# Shaping a nanobody against an HNH nuclease domain-containing protein

The target is an HNH nuclease domain-containing protein from Bacillota.

Target sequence: MPRKSKNKFNIHGDIISIMREGWEQMAFATYREDYYEELSTHTWTLSNGYPTNATLGGGLHRYMMAKWYGDDVLRDLTEKGYVVDHMNNDHMDCRISNLEFLKHNRNVAKRTVFG

Starting nanobody, numbered sequentially rather than by an antibody scheme: QVQLQESGGGLVMTGGSLRLSCAVSGRSIDLFDVAWFRQAPGKEREFVSGMDGDSGSTYSADSVKDRFTISRDKTKNTVYLQMNSLKPEDTAVYYCAANVPSPRYRIRSPEDAAYWGQGTQVTVSS

This is the structural model for those sequences.
Amino acid sequence: MPRKSKNKFNIHGDIISIMREGWEQMAFATYREDYYEELSTHTWTLSNGYPTNATLGGGLHRYMMAKWYGDDVLRDLTEKGYVVDHMNNDHMDCRISNLEFLKHNRNVAKRTVFG
Amino acid sequence: QVQLQESGGGLVMTGGSLRLSCAVSGRSIDLFDVAWFRQAPGKEREFVSGMDGDSGSTYSADSVKDRFTISRDKTKNTVYLQMNSLKPEDTAVYYCAANVPSPRYRIRSPEDAAYWGQGTQVTVSS
Repeated sequence: MPRKSKNKFNIHGDIISIMREGWEQMAFATYREDYYEELSTHTWTLSNGYPTNATLGGGLHRYMMAKWYGDDVLRDLTEKGYVVDHMNNDHMDCRISNLEFLKHNRNVAKRTVFG
Repeated sequence: QVQLQESGGGLVMTGGSLRLSCAVSGRSIDLFDVAWFRQAPGKEREFVSGMDGDSGSTYSADSVKDRFTISRDKTKNTVYLQMNSLKPEDTAVYYCAANVPSPRYRIRSPEDAAYWGQGTQVTVSS
């Protein structure tokens, strides 16, 4: 049987808006037909300010990057020290246009440039 | 599993041409920035030419910008480096490199790449 989500989902162009009773703001993701049914049939909750679903691997931002670039790419870059960063610092905004892979300690640990 | 495989290297005379290929397996090449590097004996790996995955915009080192052209064929999931007017100083092992695009970084140094091929030898003789 299809799962029913406790979130409300709306599609506006290429944007998915995600809301749940008790949230102070919506979450956002990028629409694509191949994963929308999976995304919209699971419940996303807030964990430390991040929209999260344990069955789908944790944070919505990581879910989006896995769907966009591939599970193997997310794993490879995670193992190489990258994190998925929200460029506008809004953890509720998980549109692909707002996400990037960022090497967590690159600038802090290695300020001196090689070459 | 994303993998890069270079081919097309070989021996060529000064003034000649070669086309290198970088076949990408596992994922579509339009999801990645791709760049070519080269390493001559006794020297550090240096940037040659790159292409943004999303826009297809290209950029090259000054030493090769008028002679080398990077391109791609999405149907073959392959990036190419067309090398014309080859000189002995172009002799090197050529490497294909890739990473997920970033609005802040292009691939310009070896540390900017997450994936590497094994390399293909290019030798330019007098």

All structures and outcomes here are computed predictions, untested by experiment.

## CDR3 and its neighbors in CDR1

What happens when the binder takes L to D at position 31, N to G at 99, V to I at 100 and A to K at 114? On the target, the original residues touch Y69 (from 31), Y82 (from 99), Y69, L77 and F101 (from 100) and K80 (from 114). Predicted binding is far weaker, so the starting design remains the current lead. No reliable pose emerges, and no single substitution can be blamed.

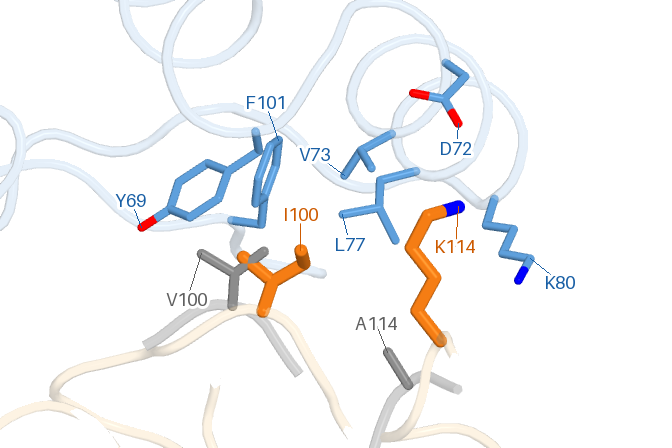
V to I at 100 and A to K at 114 near target Y69, L77, K80 and F101, with old side chains gray, new ones orange and target residues blue. Dashes in these pictures mark polar contacts in a single prediction; a bond that most other predictions lack is treated as absent in the text.

How does N to W at position 99 fare, replacing a hydrogen bond partner of target Y82? It scores below the current lead. The tryptophan rests against target F114, and the binder shifts, losing a backbone hydrogen bond to target K80 and packing against L77. The bulky ring probably cannot fit where asparagine sits.

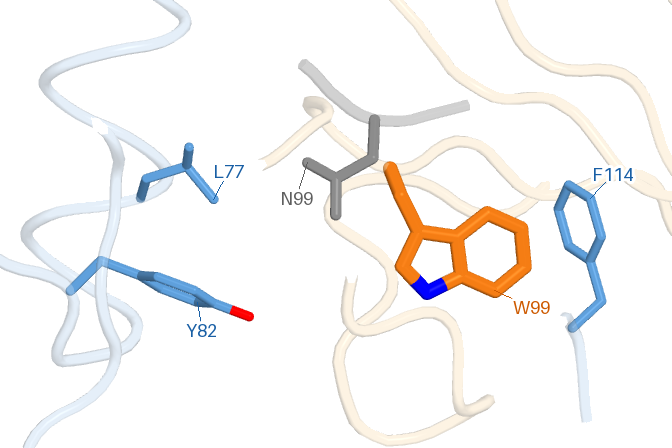
N to W at 99, with target L77, Y82 and F114.

What about F to K at position 32 with P to L at 103? The phenylalanine grazes target V73, while the proline lies against target M87 and E100. The pair is predicted to be very damaging. With no dependable pose, the contacts offer no explanation.

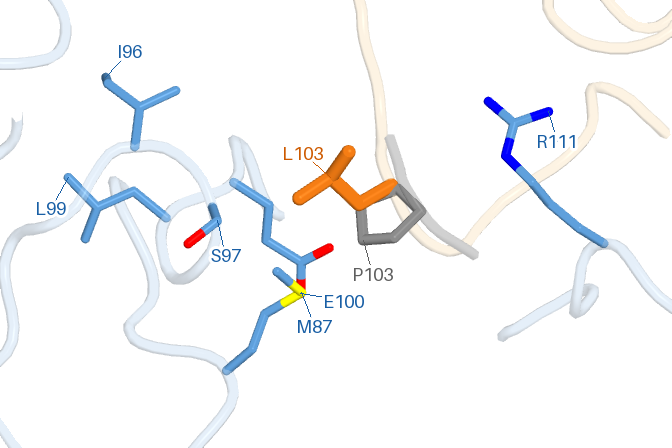
P to L at 103, near target M87, I96 and E100.

Next, what comes of L to M at position 31, V to L at 100, R to K at 104 and Y to N at 115? The first two originally touch target Y69, the arginine forms salt bridges with target D85 and E100, and the tyrosine meets target D76 and L77. This variant is predicted to bind far worse and cannot be placed with confidence. Three substitutions are conservative, but together the four may disturb too many contacts.

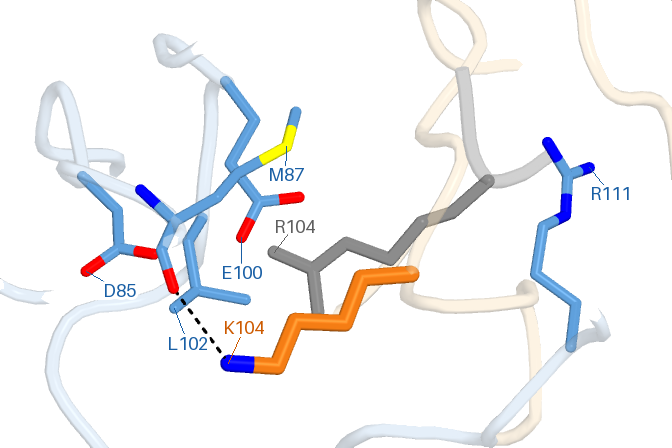
R to K at 104, beside target D85, M87 and E100.

How does CDR3 respond to V to R at position 100, S to T at 102, P to T at 103 and R to N at 104? The valine sits on target Y69, L77 and F101, and the other three all contact target E100. The result scores far below the current lead, without a settled pose. Putting charge on a hydrophobic patch while removing salt bridges is a plausible cause.

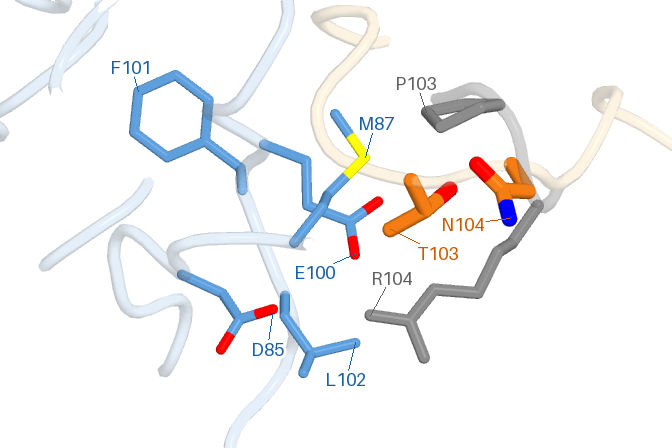
R to N at 104 and P to T at 103, laid onto the earlier design's pose near target D85, M87 and E100.

What follows from R to K at position 27 and Y to V at 115? The arginine pairs with target D72, and the tyrosine hydrogen-bonds to target D76 and leans on L77. Predicted binding is much weaker, and the binder's placement is uncertain. Valine lacks tyrosine's reach and hydroxyl, though this step cannot separate the two substitutions.

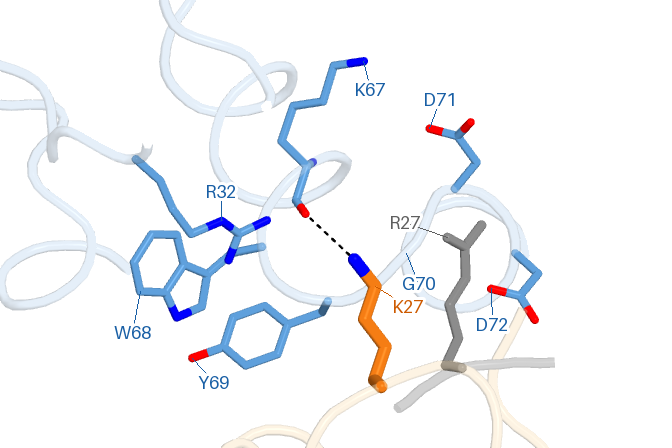
R to K at 27, near target Y69, D71 and D72.

## Light contacts near target R106 and V73

Does E to Y at position 111 matter, given that the glutamate only brushes target R106? It is predicted to be tolerated, scoring about level with the current lead, and is not carried forward. The tyrosine just skims target Y82 and R106, suggesting that neither side chain contributes much.

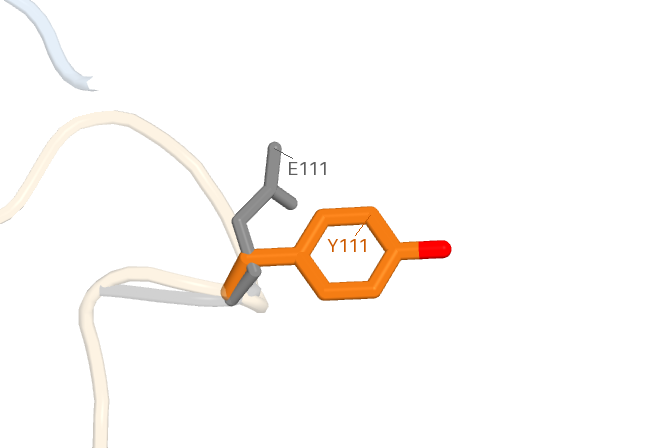
E to Y at 111, with the old binder laid onto the new pose.

And Y to R at position 105, where the ring lightly touches target L102, R106 and N107? This is predicted to be severely damaging. There is no trustworthy pose to inspect, but a new positive charge near target R106 could be repelled.

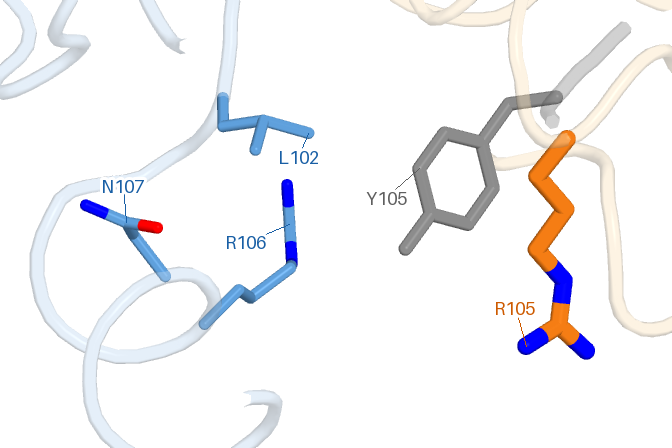
Y to R at 105, with target L102, R106 and N107.

What does F to G at position 32 do, when the ring's only contact is a glancing one with target V73? The variant scores far below the current lead and has no well-defined pose. So faint a contact does not explain the loss. The ring may instead support the binder's own loops.

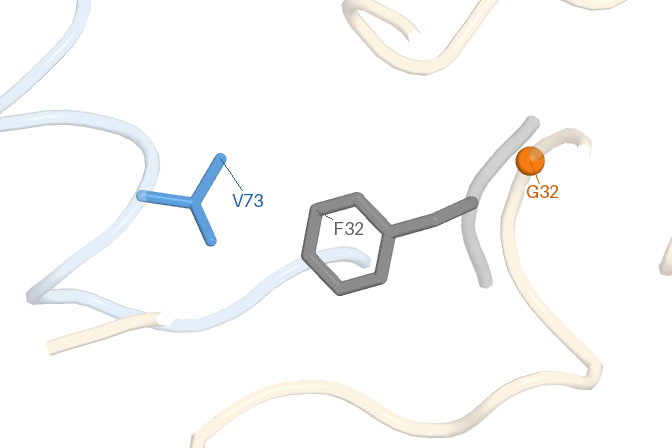
F to G at 32, next to target V73.

How do R to W at position 27 and Y to D at 105 work together? The arginine has its salt bridge to target D72, and the tyrosine lies near target R106. They are predicted to bind worse. The aspartate gains a salt bridge to target R106, but the tryptophan finds no lasting partner, and contacts with target K80 and L77 are lost. The new ion pair apparently does not cover these costs.

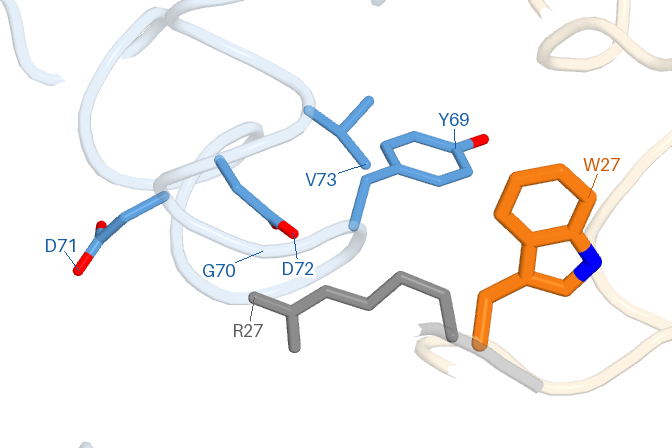
R to W at 27, near target Y69, D72 and V73.

## The target surface from Y69 to Y82

What is the effect of F to V at position 32 with A to Q at 114? The phenylalanine skims target V73, while the alanine touches target K80 and bonds to it through the backbone. Predicted binding is weaker. The glutamine keeps that bond and reaches target L77 and Y82, but the valine has no steady contact. The binder moves, giving up polar contacts with target D72, Y82 and D76, which may outweigh the added packing.

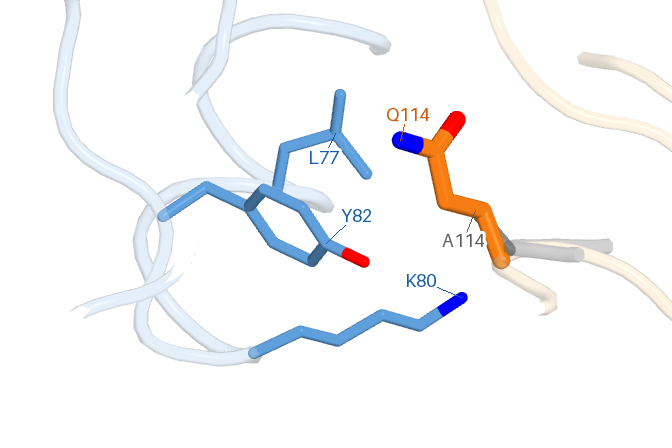
A to Q at 114, among target L77, K80 and Y82.

How does Y to R at position 115 play out, given the tyrosine's contacts with target D76 and L77? It is predicted to bind far worse. The arginine forms salt bridges with target D72 and D76 but sits near the like charge of R75. The shifted binder loses the links from its R27, N99 and V100 to target D72, Y82 and L77, respectively. New salt bridges seem a poor trade when they displace other contacts.

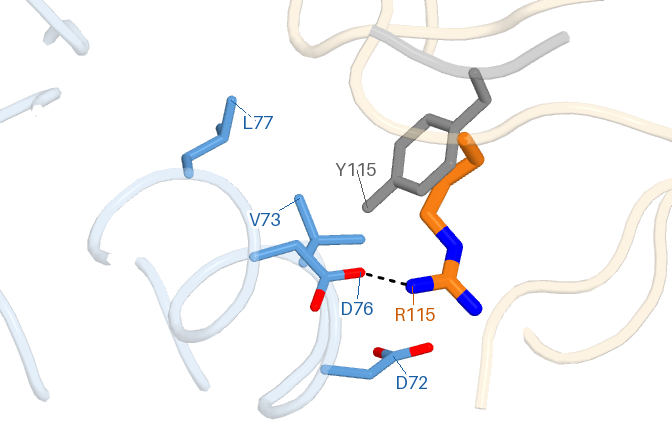
Y to R at 115, with target D72, V73, D76 and L77.

What do larger side chains do, with L to Y at position 31 and Y to W at 115? The leucine rests on target Y69, and the tyrosine on target D76 and L77. The pair scores below the current lead. Binder Y31 adds target W68, and binder W115 keeps the hydrogen bond to target D76 while touching V73 and L77. These contacts do not account for the decline.

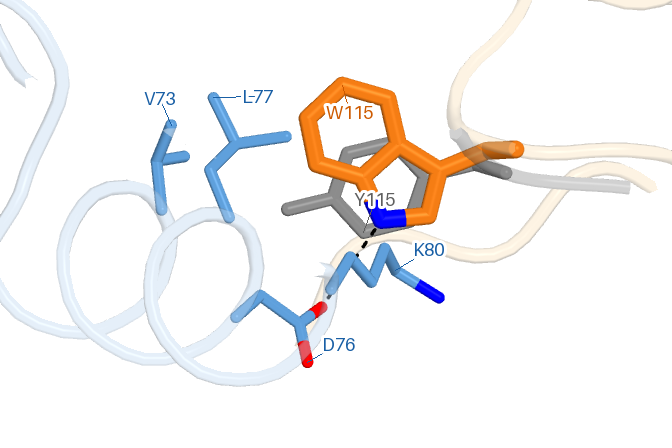
Y to W at 115, near target V73, D76 and L77.

What about N to G at position 99 alone, at the site that hydrogen-bonds to target Y82? The substitution is predicted to be damaging. Glycine makes no stable contact. Since tryptophan also gives up this bond and also scores lower, the asparagine's polar contact probably matters.

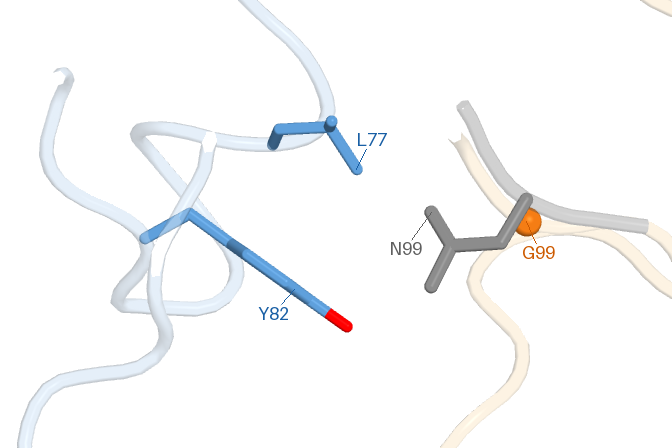
N to G at 99, with target L77 and Y82.

Where does R to K at position 27 lead when paired with P to E at 101? The arginine bridges to target D72, and the proline scarcely reaches target Y69. Predicted binding is stronger, and this design becomes the current lead. The lysine keeps the salt bridge and adds target V73, while the glutamate lies against target Y69 and hydrogen-bonds to it. Either could help, as neither is tested alone.

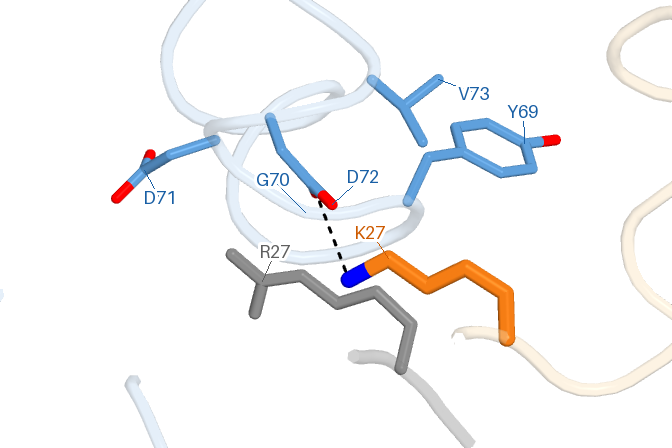
R to K at 27, beside target Y69, D72 and V73.

## Around target E100 and R111

What results from K to L at position 27, N to V at 99, R to H at 104 and R to M at 106? On the target, the old residues engage D72 (from 27), Y82 (from 99), D85 and E100 (from 104), and A109 and R111 (from 106). The variant scores far below the current lead. In a shifted pose, the histidine hydrogen-bonds to target E100 and the methionine meets target F114. Losing the salt bridges to target D72, D85 and E100 is a likely contributor.

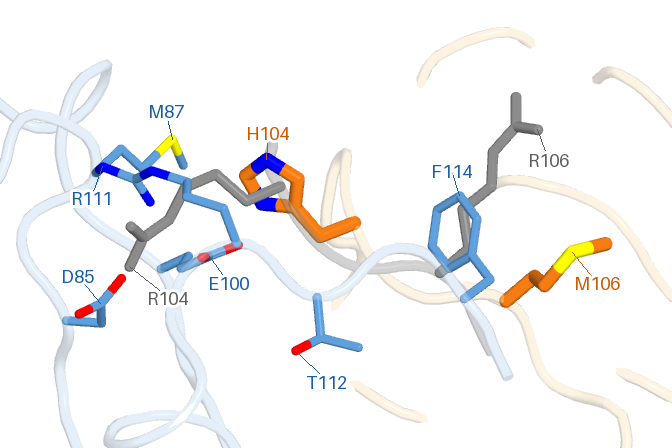
R to H at 104 and R to M at 106, near target D85, E100, R111 and F114.

How does the binder take I to L at position 29, D to L at 52, D to S at 54 and P to S at 103? The isoleucine has no regular contact, binder D52 forms a salt bridge with target R111, binder D54 grazes that arginine, and the proline touches target M87. The set is predicted to be advantageous, and all four are carried forward. Only binder S103 now contacts the target steadily, hydrogen-bonding to E100 through backbone and side chain. That may offset the lost salt bridge, though the credit cannot be assigned.

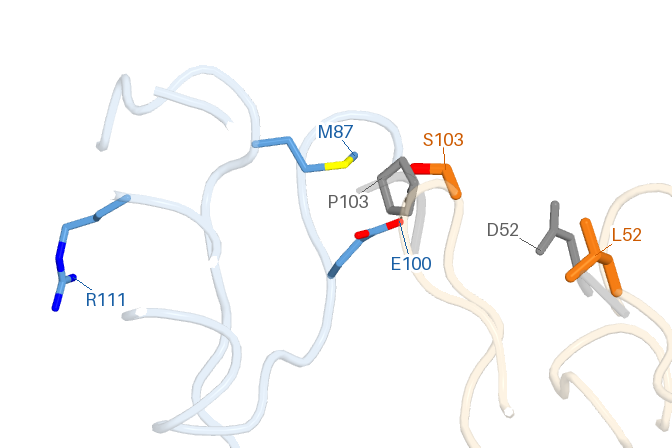
P to S at 103 and D to L at 52, with target M87, E100 and R111.

What happens with S to K at position 102, where serine hydrogen-bonds to target E100? The variant is predicted to bind better and becomes the current lead. The lysine lies along target Y69 and I96, hydrogen-bonds to the backbone of target I96 and L99, and pairs its own backbone with that of target F101. The pose shifts, so binder D33 gains a salt bridge with target R111 while binder S103 loses its bonds to target E100. Lysine probably suits this site because its long carbon chain can pack while its amine reaches backbone carbonyls.

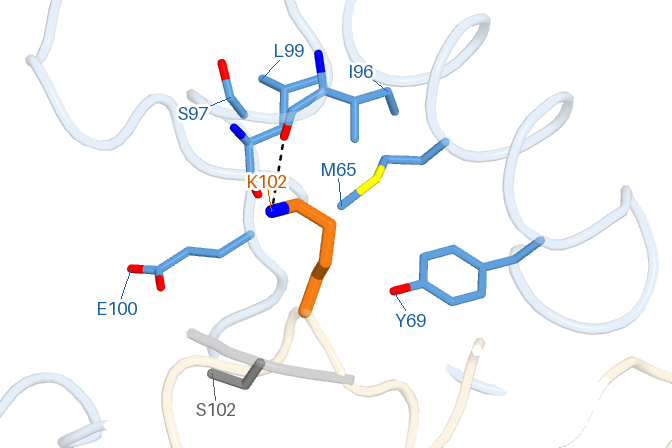
S to K at 102, among target Y69, I96, L99 and E100.

## What this target wants across the interface

The best design overall scores far above the start and carries K27, L29, L52, S54, E101, K102 and S103.

Its sequence: QVQLQESGGGLVMTGGSLRLSCAVSGKSLDLFDVAWFRQAPGKEREFVSGMLGSSGSTYSADSVKDRFTISRDKTKNTVYLQMNSLKPEDTAVYYCAANVEKSRYRIRSPEDAAYWGQGTQVTVSS

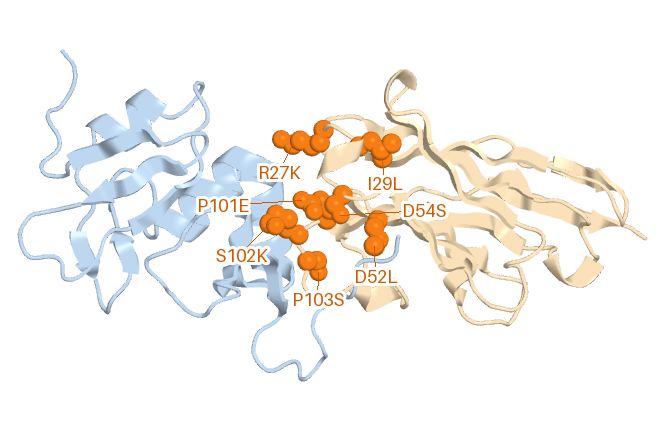
The final complex, with the target pale blue, the binder pale orange and side chains that differ from the start as orange spheres.

The predictions favor an interface carried mainly by CDR3. Binder V100 supplies a compact hydrophobic group for target Y69, L77 and F101, and binder E101 a hydrogen bond partner for Y69. The long, amine-tipped K102 reaches the target backbone and is the only gain traced to a single substitution.

Around this core, the favored charges complement the target: positive at binder 27 for D72 and at 104 for D85 and E100, negative at 33 for R111 and at 112 for R106. The predictions also favor keeping binder N99 for target Y82, binder Y115 for target D76, and the aromatic rings at 32 and 105, the latter ending up against target Y82, L102 and V108.

They argue against glycine at 32 or 99, tryptophan at 99, arginine at 105 or 115, and new contacts that come at the price of the polar links to target D72, D76 and Y82.